The target is a pyridoxamine 5'-phosphate oxidase N-terminal domain-containing protein from Actinomycetota. The site lies along exposed β-strands that mix hydrophobic and charged side chains, bordered by a helix, a loop and the N-terminal tail. The binder is a nanobody, numbered sequentially rather than by an antibody scheme. Every structure and binding effect described here is computed, not measured.

Target sequence: MTSTDHPTIPIPTDIRALLDAPNYVHLSTLRADGSPRNQVVWVGLEGDHVLVCTADWSWKAKDMRRDPRVGLSVVDMADPYRMATLKGRVVEKRRDKDCRYMDPISVKYTNLSFPSRGPDRICFVIAIERAVQHTLGFVHNPS

Starting nanobody: DVQLVESGGGLVQPGGSLRLSCAASESLENILVMAWYRQGPGEQRELVAVIELGGTTTYADSVKGRFTISRDNAKNMVYLLMSNLRPEDTAVYYCNRYGLGPWGQGTQVTVSS

In the starting model, the nanobody's CDR1 lies along a target strand, with backbone hydrogen bonds from N30 to target K93 and from L32 and V33 to target V91. CDR2 and CDR3 add packing and salt bridges. Each variant is compared with the parent sequence, meaning the best design so far, and all substitutions are in the binder.

It would seem that L100→F leaves affinity for the target much lower. The CDR3 leucine rests against target H49, V91, E92 and V125, whereas the phenylalanine variant cannot be placed reliably. A flat, rigid ring may fit this surface less well than a branched aliphatic chain.

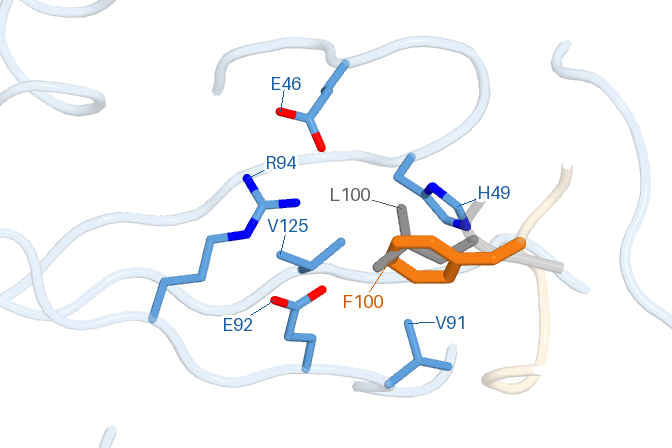
L100→F near target H49, V91, E92 and V125, with the old side chain gray, the new one orange and target residues blue. The close-ups each come from a single predicted structure, whose polar contacts are dashed; the discussion ignores those that don't recur across predictions.

The predicted outcome of R97→L is a loss of engagement. This CDR3 arginine forms a salt bridge with target E92, though it also sits near the like charge of target R94. Leucine only grazes target V91 and E92, and CDR1 contacts rearrange. The salt bridge is probably worth more than the repulsion costs.

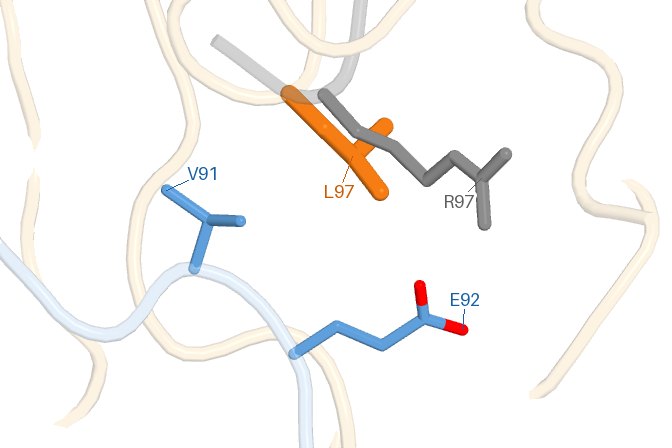
R97→L beside target V91 and E92.

Modeled next is I31→L + T58→Y + R97→M + Y98→I, which appears to impair binding severely, leaving no dependable pose. Binder I31 and T58 make little or no contact, but R97 supplies the salt bridge, and Y98 packs against target T8, R89 and V91 while hydrogen bonding to E129. The CDR3 substitutions are plausible causes, though this variant cannot separate them from the others.

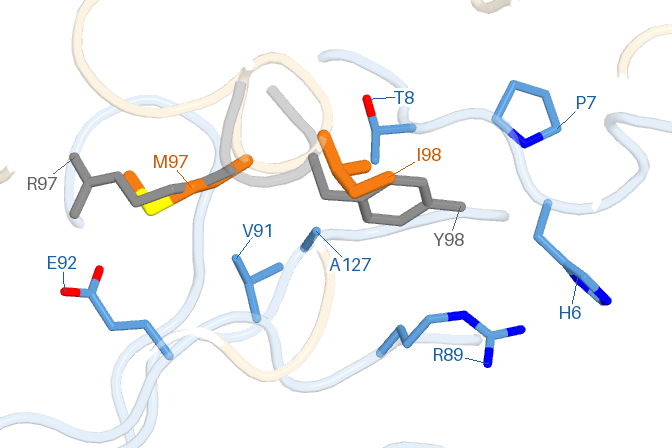
Y98→I and R97→M overlaid on the parent's pose, near target T8, R89, V91 and E92.

For this binder, V33→W + R97→H + Y98→T + L100→Y is predicted to hinder binding greatly. All four original residues touch the target around V91 and E92, and no convincing complex forms once they are replaced. The loss cannot be assigned to any one substitution.

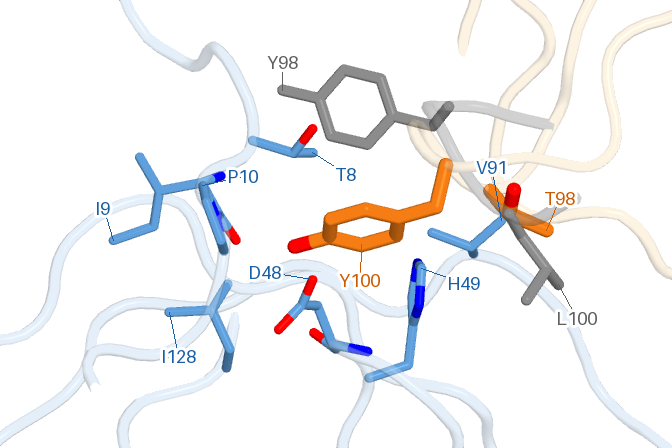
Y98→T and L100→Y overlaid on the parent's pose, near target T8, H49 and V91.

Compared with the parent sequence, I31→L + L32→I + E52→D + Y59→D produces tighter predicted binding. In CDR1, L31 now packs against target E92, while I32 keeps the backbone bond to target V91 and reaches F124. In CDR2, the shorter D52 gives up a salt bridge with target R89 and rests on P68, and D59 only brushes target S3, to which the tyrosine was hydrogen bonded. Binder V33 adds packing against target P68 and V91, and binder Y98 against target H6.

Better packing may outweigh the lost polar contacts, but the credit belongs to the set. All four substitutions are carried forward as the new parent sequence.

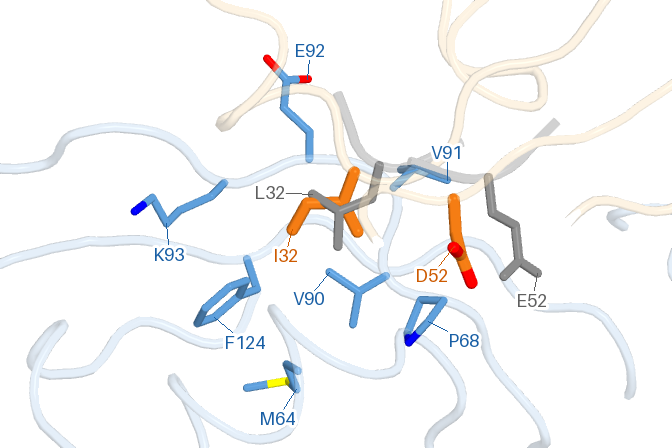
L32→I and E52→D near target P68, V91, E92 and F124.

Relative to this parent, I32→P probably binds far worse, with no reliable pose. The isoleucine pairs its backbone with target V91 and packs against E92 and F124. Proline has no amide hydrogen and restricts the backbone, so it likely disrupts the strand pairing.

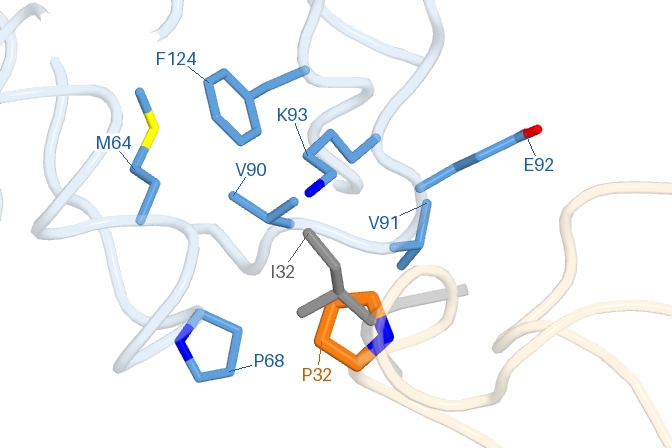
I32→P beside target V90, V91, E92 and F124.

It would seem that G54→S leaves affinity about where it was. The CDR2 glycine has no stable contact, and serine just skims target R66, as suits a peripheral position. Binder Y98 loses its packing against target H6 at no evident cost. The parent is kept.

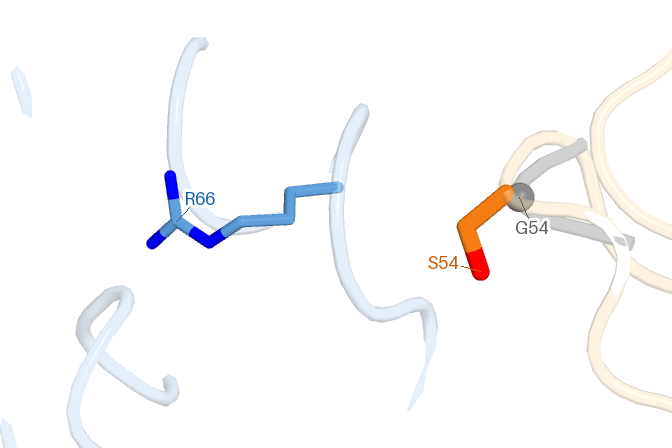
G54→S near target R66.

For G99→K, the computed outcome is weaker engagement. Glycine scarcely meets target H49, whereas lysine makes a backbone hydrogen bond to it and packs against target P7, T8 and A127. However, the pose shifts. Binder R45 gains a salt bridge with target D5, but binder I32 loses its packing on target E92 and binder Y98 lets go of target H6. Making room for a long side chain seems to cost more than its contacts return.

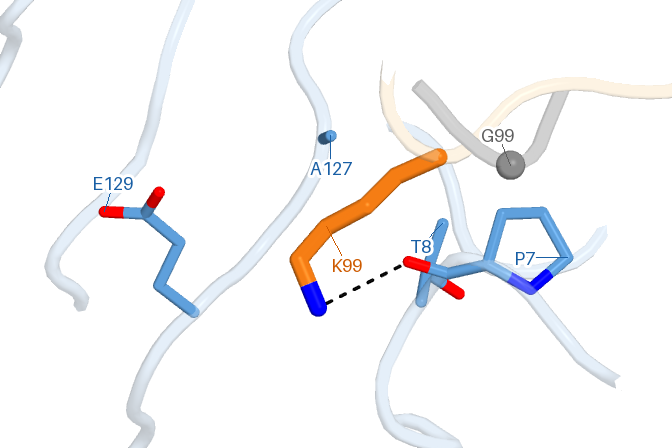
G99→K among target P7, T8, A127 and E129.

When T58→S is modeled, binding appears essentially unaffected. Threonine lightly touches target S3, serine lies against target T2, and binder Y98 again loses its packing on target H6. The tail apparently accepts either small hydroxyl side chain, and the parent keeps T58.

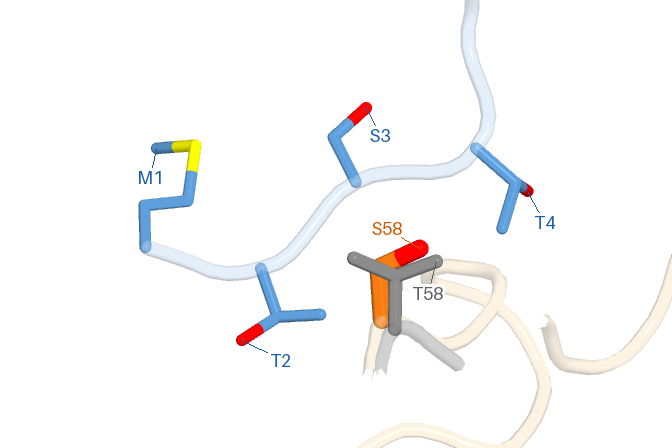
T58→S beside target M1, T2, S3 and T4.

N30→G + L31→Y + D52→R + Y98→E is expected to hinder binding sharply, and yields no trustworthy pose. The original residues contact target K93, E92, P68 and the surface around R89, respectively. Glycine could loosen the strand pairing, and glutamate at 98 could be repelled by target E129, but neither idea is tested alone.

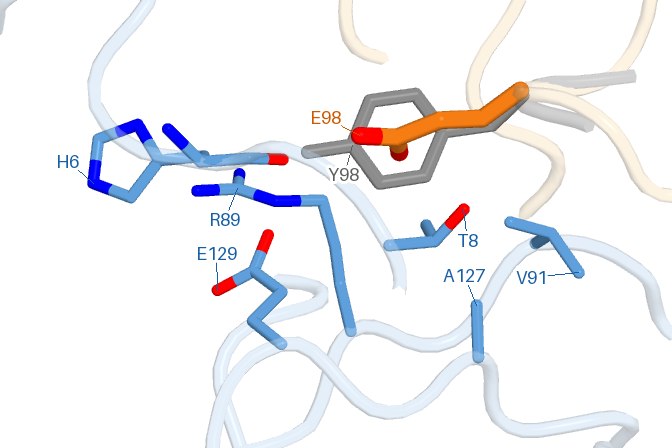
Y98→E overlaid on the parent's pose, near target T8, R89, V91 and E129.

Against the parent sequence, L100→Y produces much looser predicted binding. Tyrosine retains leucine's packing partners, target H49, V91, E92 and V125, and adds hydrogen bonds to target E46 and R94. Elsewhere, binder I32 gains packing on target V91, and binder E26 comes near the like charge of target E92. These contacts do not readily explain so large a loss, but the result agrees with phenylalanine's: an aromatic ring seems unwelcome here.

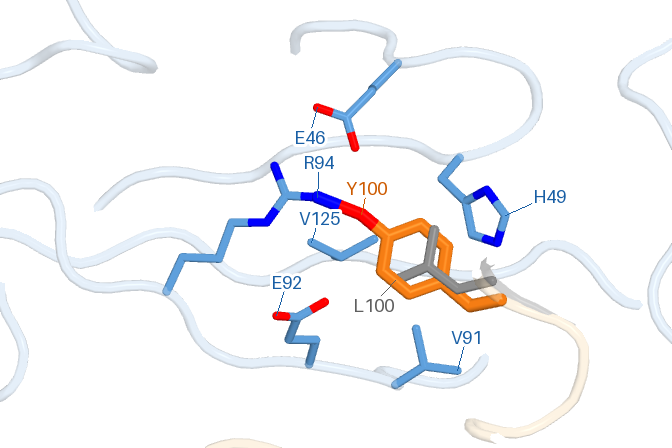
L100→Y among target E46, H49, V91, E92, R94 and V125.

Y98→I on its own probably binds far worse than the parent, and the complex becomes uncertain. Tyrosine packs against target H6, T8, R89 and V91 and hydrogen bonds to both E129 and the backbone of H6. Isoleucine lacks the ring and the hydroxyl, which suggests that hydrophobicity alone is insufficient.

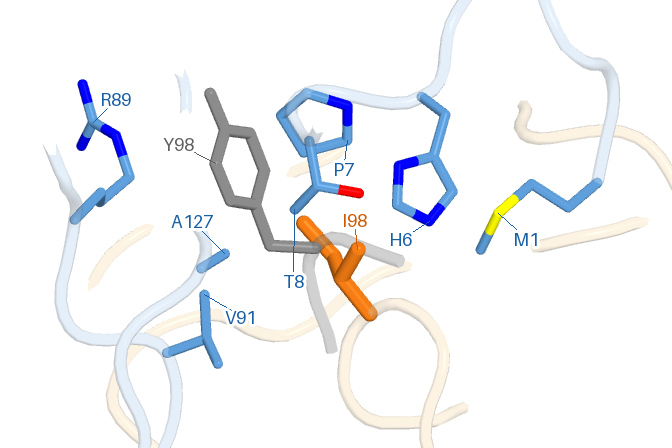
Y98→I near target H6, T8, R89 and V91.

It would seem that V33→T leaves affinity much higher. Valine packs against target P68, R89 and V91. Threonine has nearly the same shape and keeps both the R89 packing and the backbone bond to V91, while adding a hydrogen bond to the backbone of target V90. Binder I32 gains packing on target V90 and V91, although the packing of binder L31, I32 and Y98 against target E92, F124 and H6, respectively, is lost.

The likely lesson is that a strand edge exposes polar backbone groups, which a hydroxyl can satisfy and a methyl cannot. T33 joins the parent sequence.

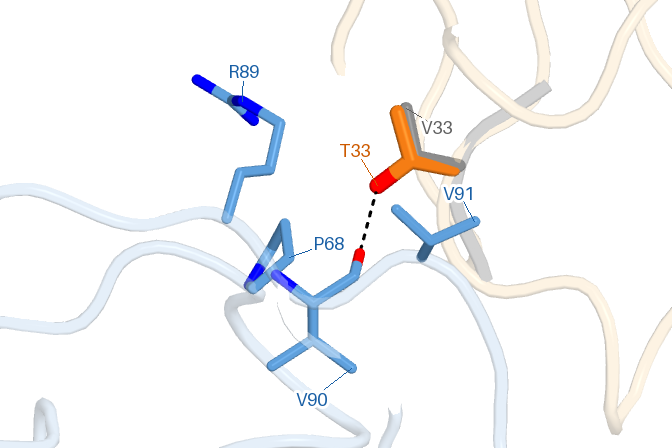
V33→T beside target P68, R89, V90 and V91.

The predicted outcome of L31→R is a large loss, with no credible pose. Leucine now only grazes target V91 and E92, so lost contacts explain little. Arginine may disturb the CDR1 loop or be repelled by nearby target R65 and K93.

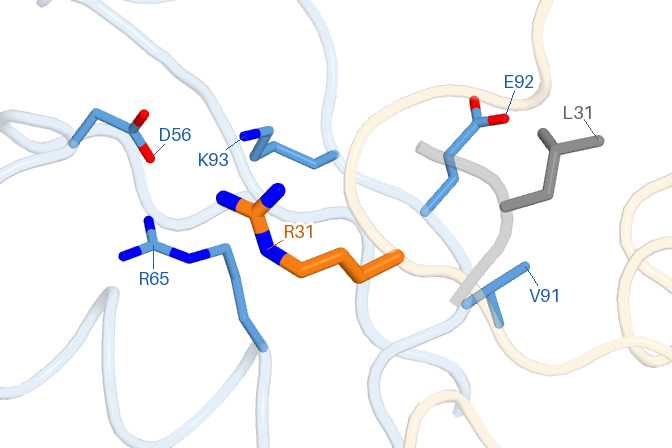
L31→R overlaid on the parent's pose, near target R65, V91, E92 and K93.

Modeling T33→A indicates strongly impaired binding. Alanine keeps the backbone bond to target V91 and packs against it, but loses the hydrogen bond to V90 and the contact with R89. Binder E26 also loses a salt bridge with target R95 and approaches the like-charged E92. Since valine and alanine both fall well short of threonine, the hydroxyl is probably what matters.

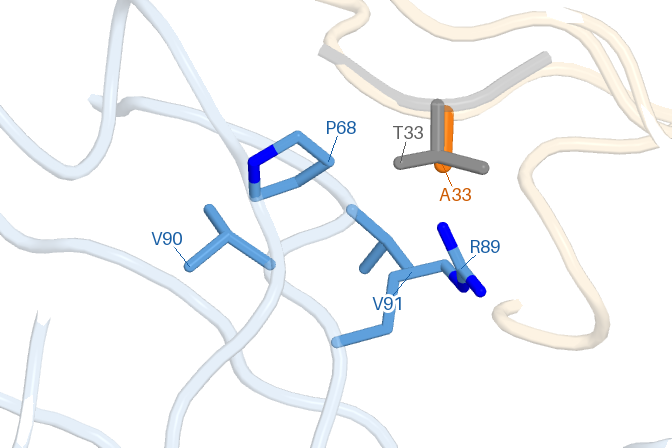
T33→A beside target P68, R89, V90 and V91.

For this binder, L31→V + L53→F + D59→N + L100→P is predicted to hinder binding heavily, and no pose is reliable. Binder L31 and L53 hardly touch the target, D59 pairs its backbone with target T4, and L100 packs against target H49, V91 and E92. Proline at 100 is a reasonable suspect, but it is not isolated.

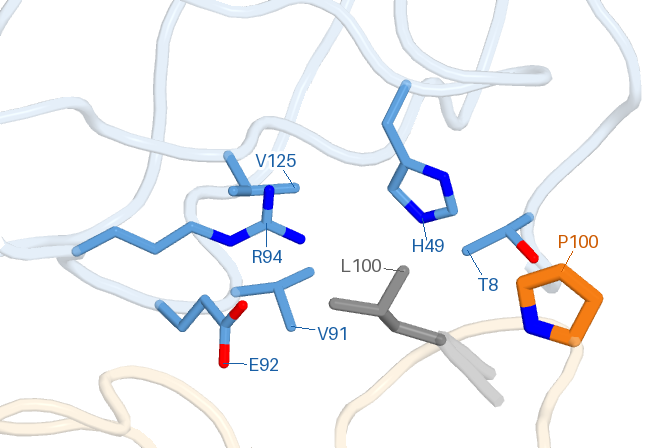
L100→P overlaid on the parent's pose, near target H49, V91, E92 and V125.

Compared with the parent, N30→H + L53→Y + T58→V + L100→F produces far looser modeled binding, without a settled pose. The substitutions affect binder N30, which bonds to target K93, and binder T58, which now lies against target S3 and T4. Phenylalanine at 100 was damaging alone in the starting design and may suffice here, so we learn little about the other three.

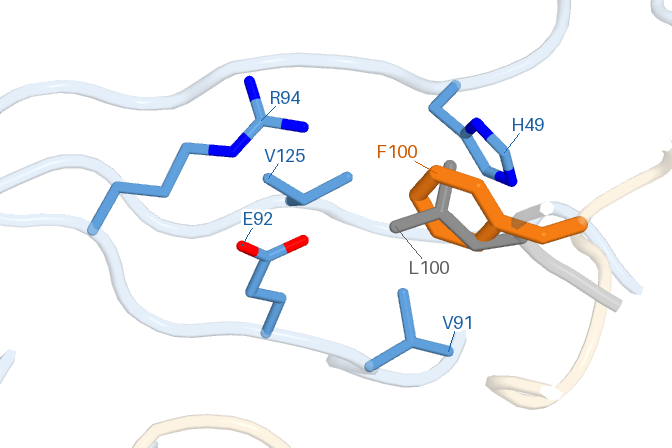
L100→F near target H49, V91, E92, R94 and V125.

Relative to the parent, N30→V + L31→K + T33→Q + L100→S probably binds far worse, and the binder cannot be placed with confidence. It replaces the threonine that bonds to target V90, shrinks the side chain covering target H49 and V91, and puts a positive charge at 31. Any of these, or the change opposite target K93, could contribute.

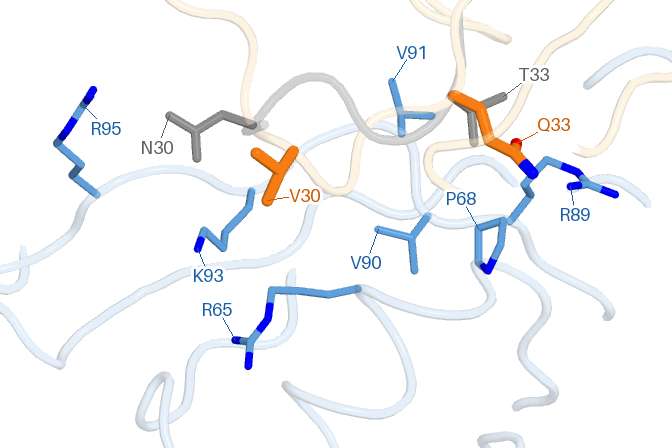
T33→Q and N30→V overlaid on the parent's pose, near target R89, V90, V91 and K93.

The best design overall carries I31→L + L32→I + V33→T + E52→D + Y59→D. It is predicted to bind far better than the start, and its interface is modeled with confidence.

Final nanobody: DVQLVESGGGLVQPGGSLRLSCAASESLENLITMAWYRQGPGEQRELVAVIDLGGTTTDADSVKGRFTISRDNAKNMVYLLMSNLRPEDTAVYYCNRYGLGPWGQGTQVTVSS

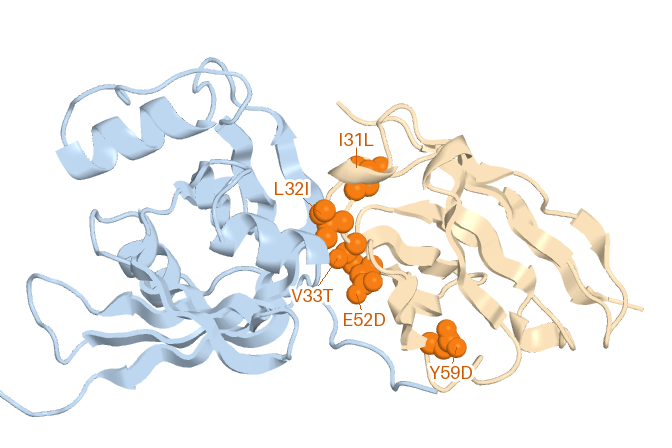
The final complex, with the target pale blue, the binder pale orange and side chains that differ from the start as orange spheres.

For this target, the predictions favor a CDR1 that pairs with the strand from V90 to K93 through binder positions 30, 32 and 33. Position 32 works with an aliphatic residue that has a free backbone amide, and position 33 does best with threonine, which reaches the backbone of target V90. In CDR3, they favor arginine at 97 opposite target E92, tyrosine at 98 spanning target T8, R89, V91 and E129, glycine at 99, and leucine at 100 against target H49 and V91.

Around this core, binder E26 pairs with target R95, and binder residues 58 to 60 hold the target's tail near T4. Serine is tolerated at binder positions 54 and 58. The predictions argue against proline at 32, arginine at 31, losing the hydroxyl at 33, lysine at 99 and aromatic rings at 100, even where the larger residue makes more contacts.